Changing a minibinder against FliS

The target is the flagellar secretion chaperone FliS from Pseudomonadota.

Target sequence: MANKRRGANAYRSVGVSSTVPYSDSMQLIQLLFNGLVETLATAEGHFSRNDIEGKGASIERALKILGGLQSSLNFEDGKELARNLSDIYDYASRQLLKANISNNIDIIREVKSLIVEIDSAWQTLPTAINQRSVSMAS

Starting binder sequence: MSDILEAFFYLYTKYELKAKERYKTYRKAIKKEEKEGGKETKEEVERERREFIKVLLKVVKIGIRIIALIILLLSQ

Modelled complex:
């Protein structure tokens, strides 16, 4: 609670550049989630068309995005939320590998549904961020 | 506003406790599979992992919404 009070607001009030907002990590996470949702939708299309090369490429991209999300976690500040997200990202990665090996579109749909639910929760933050820039552990 | 936040925090705590209980069951399944091996214990590990992830998803969604509400309150 005390670590949230004054520093971020004072830092912004002294002229933070408009091209580098204080909450960059939150915006990056939201962009990564949006990209992941798009990539999973693309993968679903490739599975439905039995496009072997497209399937592999889209799974690889999804795994890279999940890796980026995993590496962006702040366990020291985020504690339980970061650990819980890490477990979900690991599950999603394991399921994507399984879907690719078994050529099972239902597993892609499961992962997409899981990510979409988290993404929808993250989307409530742009409204709050537009009113106030606050760095939060993800 | 504070009543809404208290309701979300109550739900968060409830589901976090459920997630801890599910994690213990999942860990027990892992240890059993390590000792015994075999298809049945491997399938049990996967089943318990899915159930743990379902509860964990609820915890994460509530947690993110609590964060959004706190940010909104600070912006007023």
């Amino acid at each position: 609670m005390a670590n949230k009070r004054r520093g971020a607001n004072a830092y912004r009030s002294v002229g933070v550049s408009s091209t580098v907002p204080y909450s960059d990590s939150m915006q990056l996470i939201q962009l990564l989630f949006n990209g992941l949702v798009e990539t999973l939708a693309t993968a679903e299309g490739h599975f439905s068309r039995n496009d072997i090369e497209g399937k592999g490429a889209s799974i690889e991209r999804a795994l890279k995005i999940l890796g980026g999300l995993q590496s962006s976690l702040n366990f020291e500040d985020g504690k339980e939320l970061a650990r819980n997200l890490s477990d979900i990202y690991d599950y999603a990665s394991r399921q994507l590998l399984k879907a690719n090996i078994s050529n099972n579109i239902d597993i892609i749909r499961e992962v997409k549904s899981l990510i979409v639910e988290i993404d929808s929760a993250w989307q409530t933050l742009p409204t709050a961020i537009n009113q106030r820039s606050v760095s939060m552990a993800s | 506003m504070s009543d809404i936040l208290e309701a979300f925090f109550y739900l968060y705590t409830k589901y976090e406790l459920k997630a801890k209980e599910r994690y213990k069951t999942y860990r027990k399944a892992i240890k059993k599979e390590e000792k015994e091996g075999g298809k049945e214990t491997k399938e049990e590990v996967e089943r318990e992992r899915r159930e743990f992830i379902k509860v964990l998803l609820k915890v994460v969604k509530i947690g993110i919404r609590i964060i959004a509400l706190i940010i909104l309150l600070l912006s007023q």

All structures and binding effects here are model predictions, and experiments might show something different.

1. What happens to predicted binding if we change the binder's L to Q at position 74? It is roughly unchanged, and the starting design remains the parent, the design each new mutant is built on and compared with. Neither side chain, late in helix 2, keeps a steady contact with the target, which probably explains why a polar residue is tolerated.

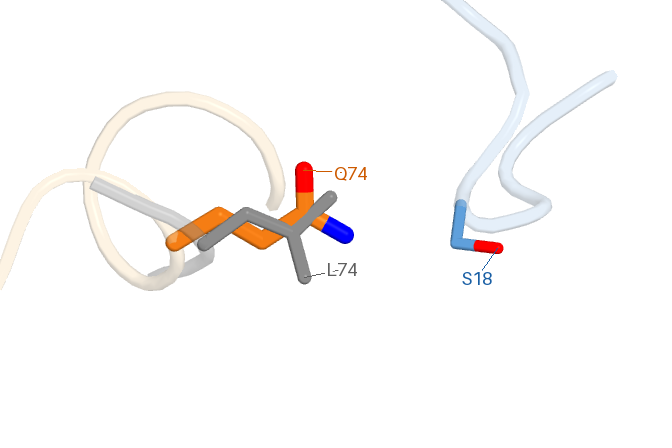
L to Q at position 74 near target S18, with the old binder laid onto the new pose, the old side chain gray, the new one orange and target residues blue. Throughout, dashed lines are the polar contacts of just the one model drawn; some don't hold up in repeat predictions, and the text doesn't count them.

2. How would L to M at position 56 alter the interaction? It is predicted to weaken it greatly, so the parent stays. In helix 2, L56 rests against target N84, D87 and I88, whereas M56 misses D87. Binder V60 also loses target L81, though binder I71 reaches target M26. Branched leucine may fit here better than flexible methionine.

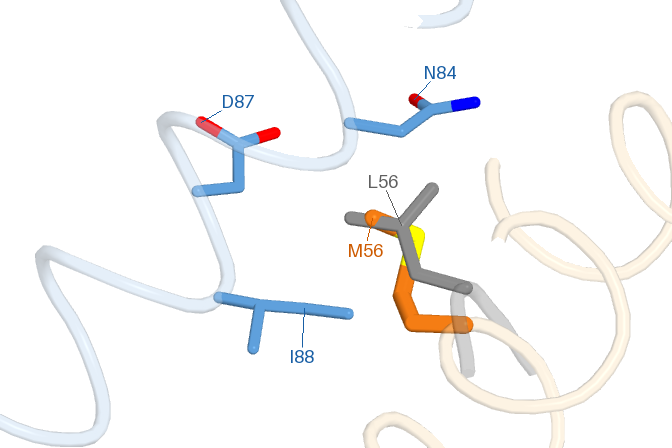
L to M at position 56, with target N84, D87 and I88.

3. Is the mutant with R to K at position 49 and I to P at position 67 predicted to improve on the parent? No, it is a step backward and is dropped. K49 keeps the contact with target Y91 and is no longer close to the similarly charged target R94. P67 loses isoleucine's contact with target L81. Proline could also disturb helix 2, but the two changes cannot be judged separately.

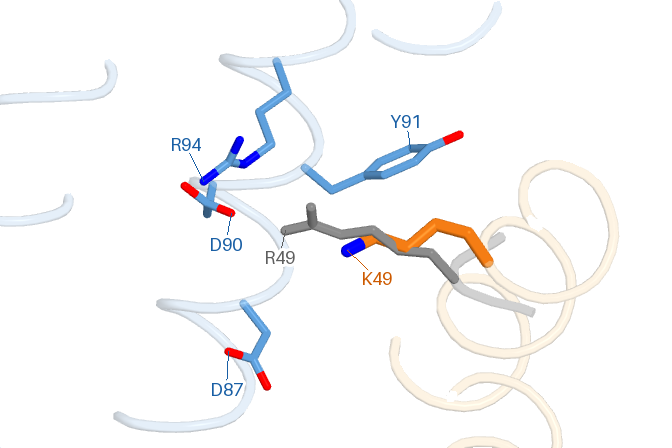
R to K at position 49, with target D87, D90, Y91 and R94.

4. Do I to T at position 53 and L to F at position 56 make this a weaker binder? Yes, far weaker in the prediction, and both are discarded. The parent's I53 touches target Y91, and its L56 touches target N84, D87 and I88, but the mutant cannot be placed reliably. Threonine offers less nonpolar surface and phenylalanine needs more room, so either might be responsible.

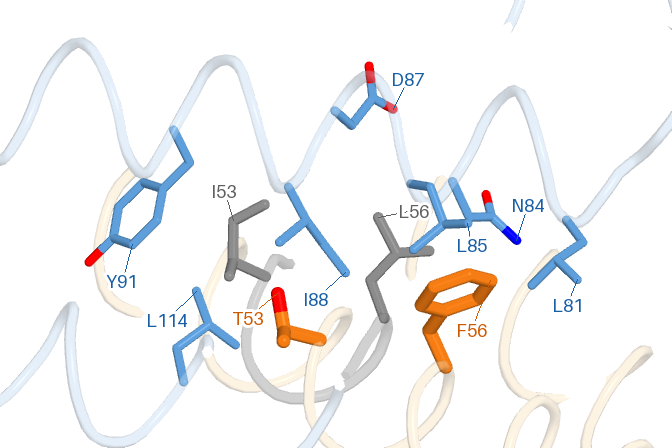
I to T at position 53 and L to F at position 56, with target L81, N84, L85, D87, I88, Y91 and L114.

5. What happens to modelled binding with I to F at position 64? It improves, and this mutant becomes the parent. In helix 2, I64 touches target A121 and W122, while F64 also reaches L81, L85 and L125. The ring appears to fill a hydrophobic pocket that isoleucine only partly occupies. Farther along, binder I67, I71 and L72 gain contacts with target L125, I129 and A128, respectively.

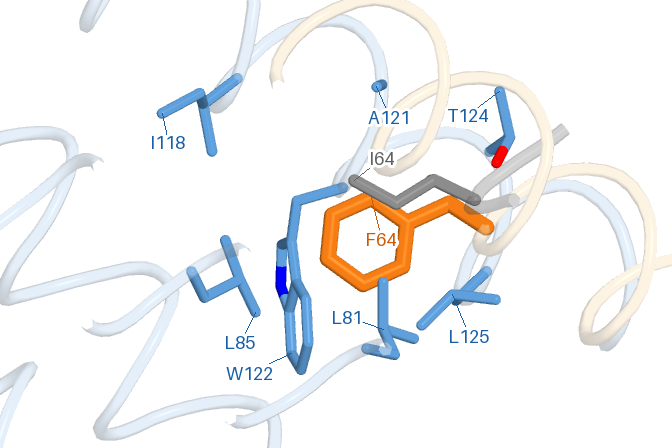
I to F at position 64, with target L81, L85, I118, A121, W122, T124 and L125.

6. How would R to L at position 50 and S to E at position 75 affect the interaction? They are expected to weaken it, so neither is kept. L50 lies against target Y91 just as arginine does. At the end of helix 2, S75 touches target R132, but E75 finds no steady partner despite its complementary charge. That loss may matter, although neither change is tested alone.

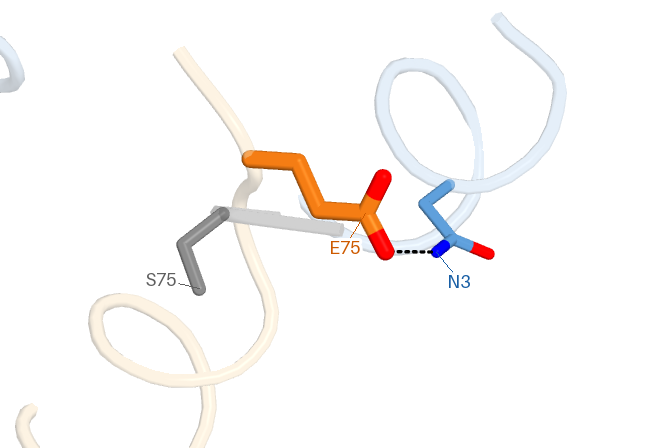
S to E at position 75 near target N3, with the old binder laid onto the new pose.

7. Is A to P at position 68 a predicted improvement? No, it is a large step backward, and alanine stays. A68 sits against target T124, whereas P68 meets L125 and I129. Binder L72 and S75 lose target A128 and R132. Proline lacks the backbone NH needed for helical hydrogen bonding, so it may shift the end of helix 2.

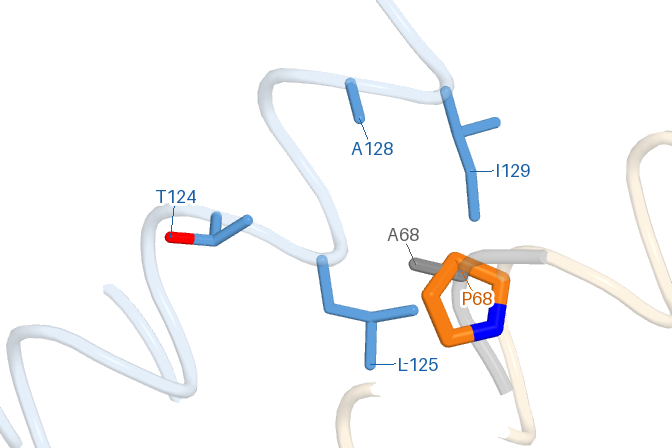
A to P at position 68, with target T124, L125, A128 and I129.

8. Does I to F at position 53 weaken binding? Yes, greatly according to the prediction, so the parent stands. In this parent I53 nestles among target I88, Y91 and L114; F53 trades L114 for D87. Binder L56 loses D87, and binder E16 in helix 1 loses its hydrogen bond to target N84. The ring seems to fit poorly and unsettle the surrounding contacts.

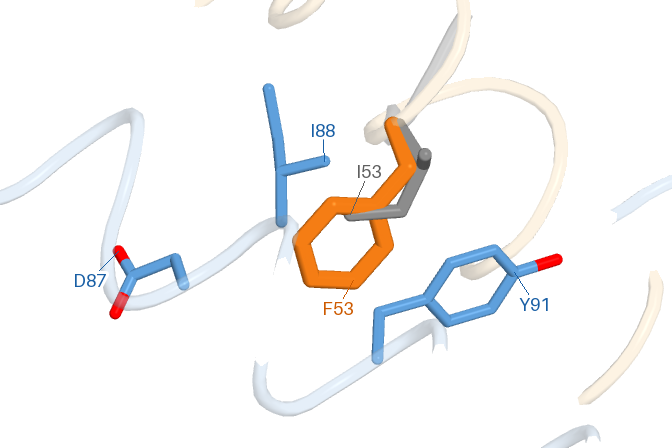
I to F at position 53, with target D87, I88 and Y91 and the old binder laid onto the new pose.

9. What happens if we go with F to Y at position 64 and I to L at position 71? Predicted binding stays about the same, and the parent is retained. Y64 keeps target L85, A121, W122 and L125 but loses L81. L71 gives up isoleucine's contact with target I129 and only grazes V20 and L125. The pocket around position 64 apparently accepts either ring, at least in this pairing.

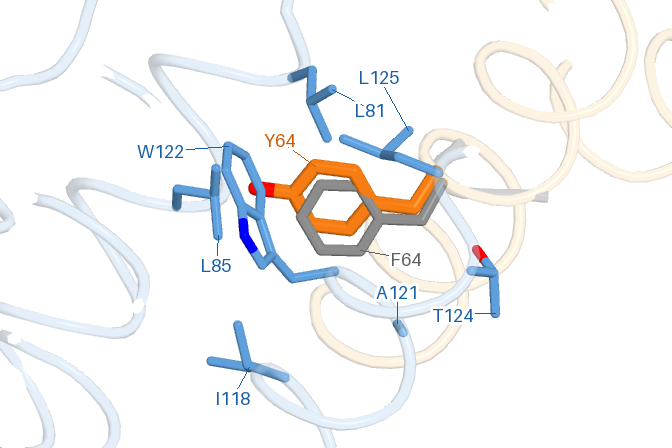
F to Y at position 64, with target L81, L85, I118, A121, W122, T124 and L125 and the old binder laid onto the new pose.

10. How would I to M at position 53 and A to L at position 68 alter the interaction? They are predicted to weaken it sharply and are not adopted. The parent holds I53 against target I88, Y91 and L114, and A68 against T124, but the mutant has no dependable binding position. Methionine may fit less snugly, leucine may crowd alanine's spot, or both.

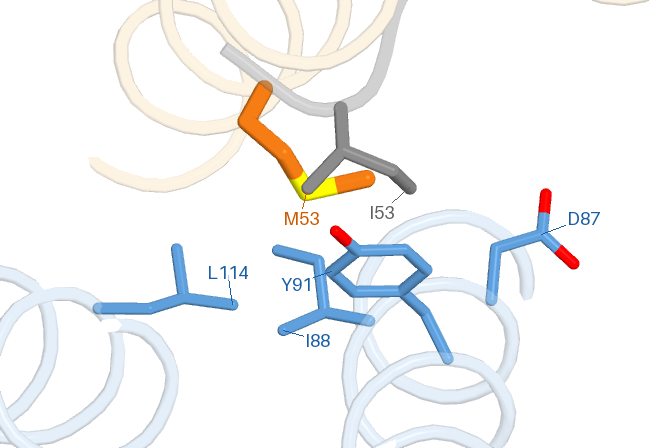
I to M at position 53, with target D87, I88, Y91 and L114.

11. Is F to Q at position 64 expected to beat the parent? No, it does far worse, and phenylalanine stays. The ring's contacts with target L81, L85, A121, W122 and L125 give way to an uncertain placement of the binder. Burying a polar amide in this oily pocket is probably costly, whereas tyrosine brings a nonpolar ring along with its hydroxyl.

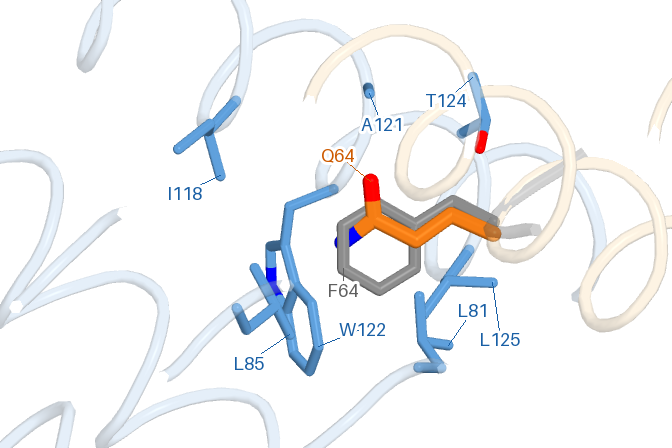
F to Q at position 64, with target L81, L85, I118, A121, W122, T124 and L125 and the mutant laid onto the parent's pose.

12. Do L to I at position 57 and F to M at position 64 give a weaker binder? Yes, the prediction is weaker, so both are dropped. In helix 2, I57 keeps target L114 and E117 but exchanges I118 for I88. M64 keeps target A121 and W122 and gains I118, yet loses L81, L85 and L125. Binder I53 loses target L114, and binder E16 its hydrogen bond to target N84. An underfilled pocket is plausible, though position 57 may contribute.

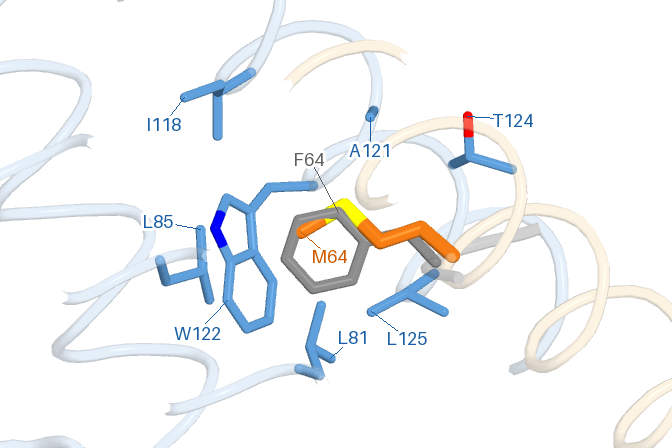
F to M at position 64, with target L81, L85, I118, A121, W122, T124 and L125.

13. What happens with E to R at position 46 and K to E at position 61? Predicted binding gets much weaker, and the parent stays. On helix 2, E46 forms a salt bridge with target K98, while K61 forms one with target E117 and touches A121. The mutant's placement is unreliable. Each reversal would bring like charges together, a likely cause, though their separate costs are unknown.

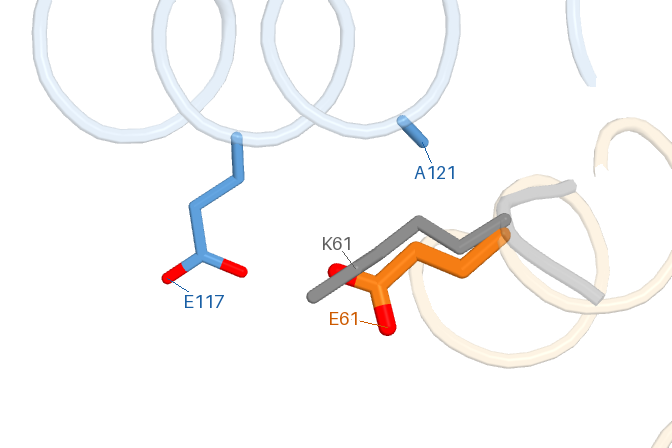
K to E at position 61, with target E117 and A121.

14. How would E to L at position 33 affect the interaction? It is predicted to make little difference, so the change is not kept. Neither residue at this helix 1 position steadily touches the target. Binder E16 loses its hydrogen bond to target N84, suggesting that this bond is dispensable.

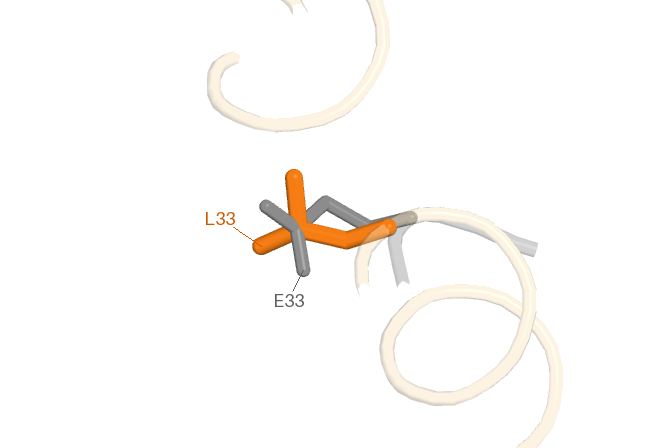
E to L at position 33, with no target residue close enough to draw.

15. Is L to N at position 57 a predicted improvement? No, it is a major setback, and leucine stays. L57 lies against target L114, E117 and I118, while the mutant yields no trustworthy complex. Short, polar asparagine probably cannot cover this largely hydrophobic patch, and it is also less suited to a helix.

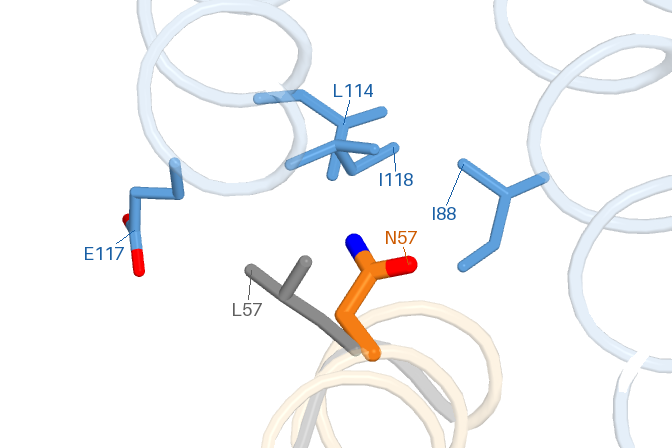
L to N at position 57, with target I88, L114, E117 and I118 and the mutant laid onto the parent's pose.

16. Do R to K at position 50 and I to M at position 53 weaken binding? Yes, the modelled binding is weaker, and neither is carried forward. R50 rests on target Y91, but K50 merely brushes Y91 and E110. M53 keeps target I88 and Y91 and loses L114. Every mutant replacing I53 has fallen behind, hinting that its shape matters, although only phenylalanine is tested alone.

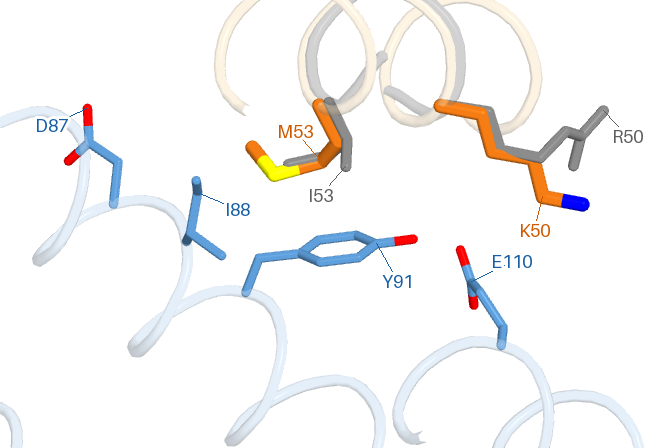
I to M at position 53 and R to K at position 50, with target D87, I88, Y91 and E110 and the old binder laid onto the new pose.

17. What happens if we choose L to Q at position 56 and A to P at position 68? Predicted binding gets weaker, so the parent remains. Q56 still touches target N84 and I88 and adds hydrogen bonds to N84 and D87. P68 moves from alanine's partner, target T124, to L125 and A128. Binder L72 and S75 again lose their contacts, while binder F52, V59 and I71 gain target D87, N84 and R132, respectively. The setback is smaller than with proline alone, so glutamine may partly compensate.

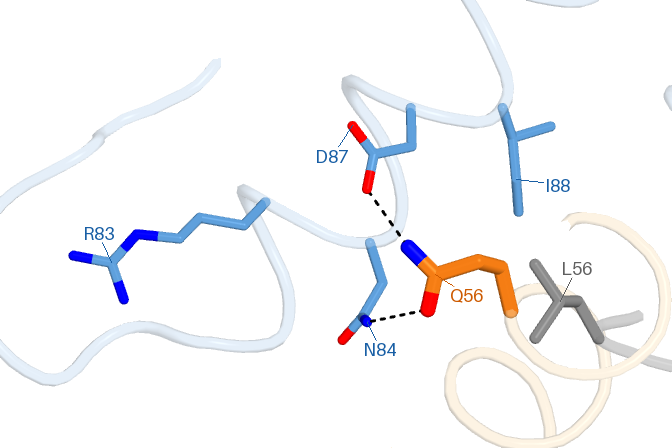
L to Q at position 56, with target R83, N84, D87 and I88.

18. How would R to E at position 49 and R to Y at position 65 alter the interaction? They are predicted to strengthen it greatly, and both are kept. E49 retains target Y91 and replaces a like-charge encounter with target R94 by a salt bridge. Also on helix 2, R65 only skims target T124, whereas Y65 settles against A121 and T124. Better charge pairing and broader ring contact could both help, but neither change is isolated.

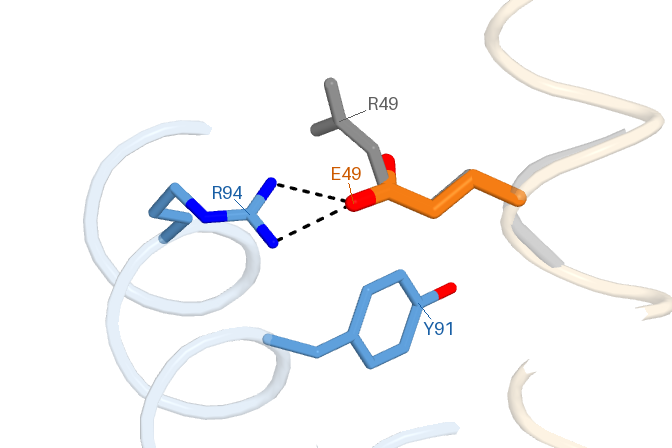
R to E at position 49, with target Y91 and R94 and the old binder laid onto the new pose.

The best design overall combines I to F at position 64, R to E at position 49 and R to Y at position 65. It is predicted to bind far better than the starting design, with a confidently modelled interface.

Final binder sequence: MSDILEAFFYLYTKYELKAKERYKTYRKAIKKEEKEGGKETKEEVEREEREFIKVLLKVVKIGFYIIALIILLLSQ

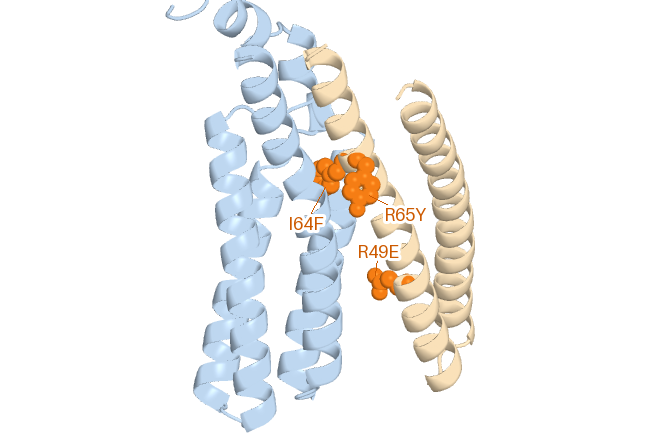
The whole final complex, with the target pale blue, the binder pale orange and side chains that differ from the start as orange spheres.

For FliS, the predictions favor a hydrophobic stripe along the binder's helix 2. Position 64 suits an aromatic ring, with phenylalanine reaching target L81, L85, A121, W122 and L125. Branched nonpolar residues carry the rest: I53 against target Y91 and L114, L56 and V60 around target N84 and I88, and L57 against target L114 and I118. The best design also places Y65 and a small A68 beside target T124.

Around that stripe, the predictions favor complementary charges: acidic residues at binder positions 46 and 49 facing target K98 and R94, and a basic residue at 61 facing target E117. The evidence for these, and for Y65, comes from paired changes.

They disfavor polar amides at binder positions 57 and 64, phenylalanine at 53, methionine at 56, proline in the contacting part of helix 2, and reversing the charges at 46 and 61 together. The changes tried at positions 33 and 74, which make no steady target contact, leave predicted binding about the same.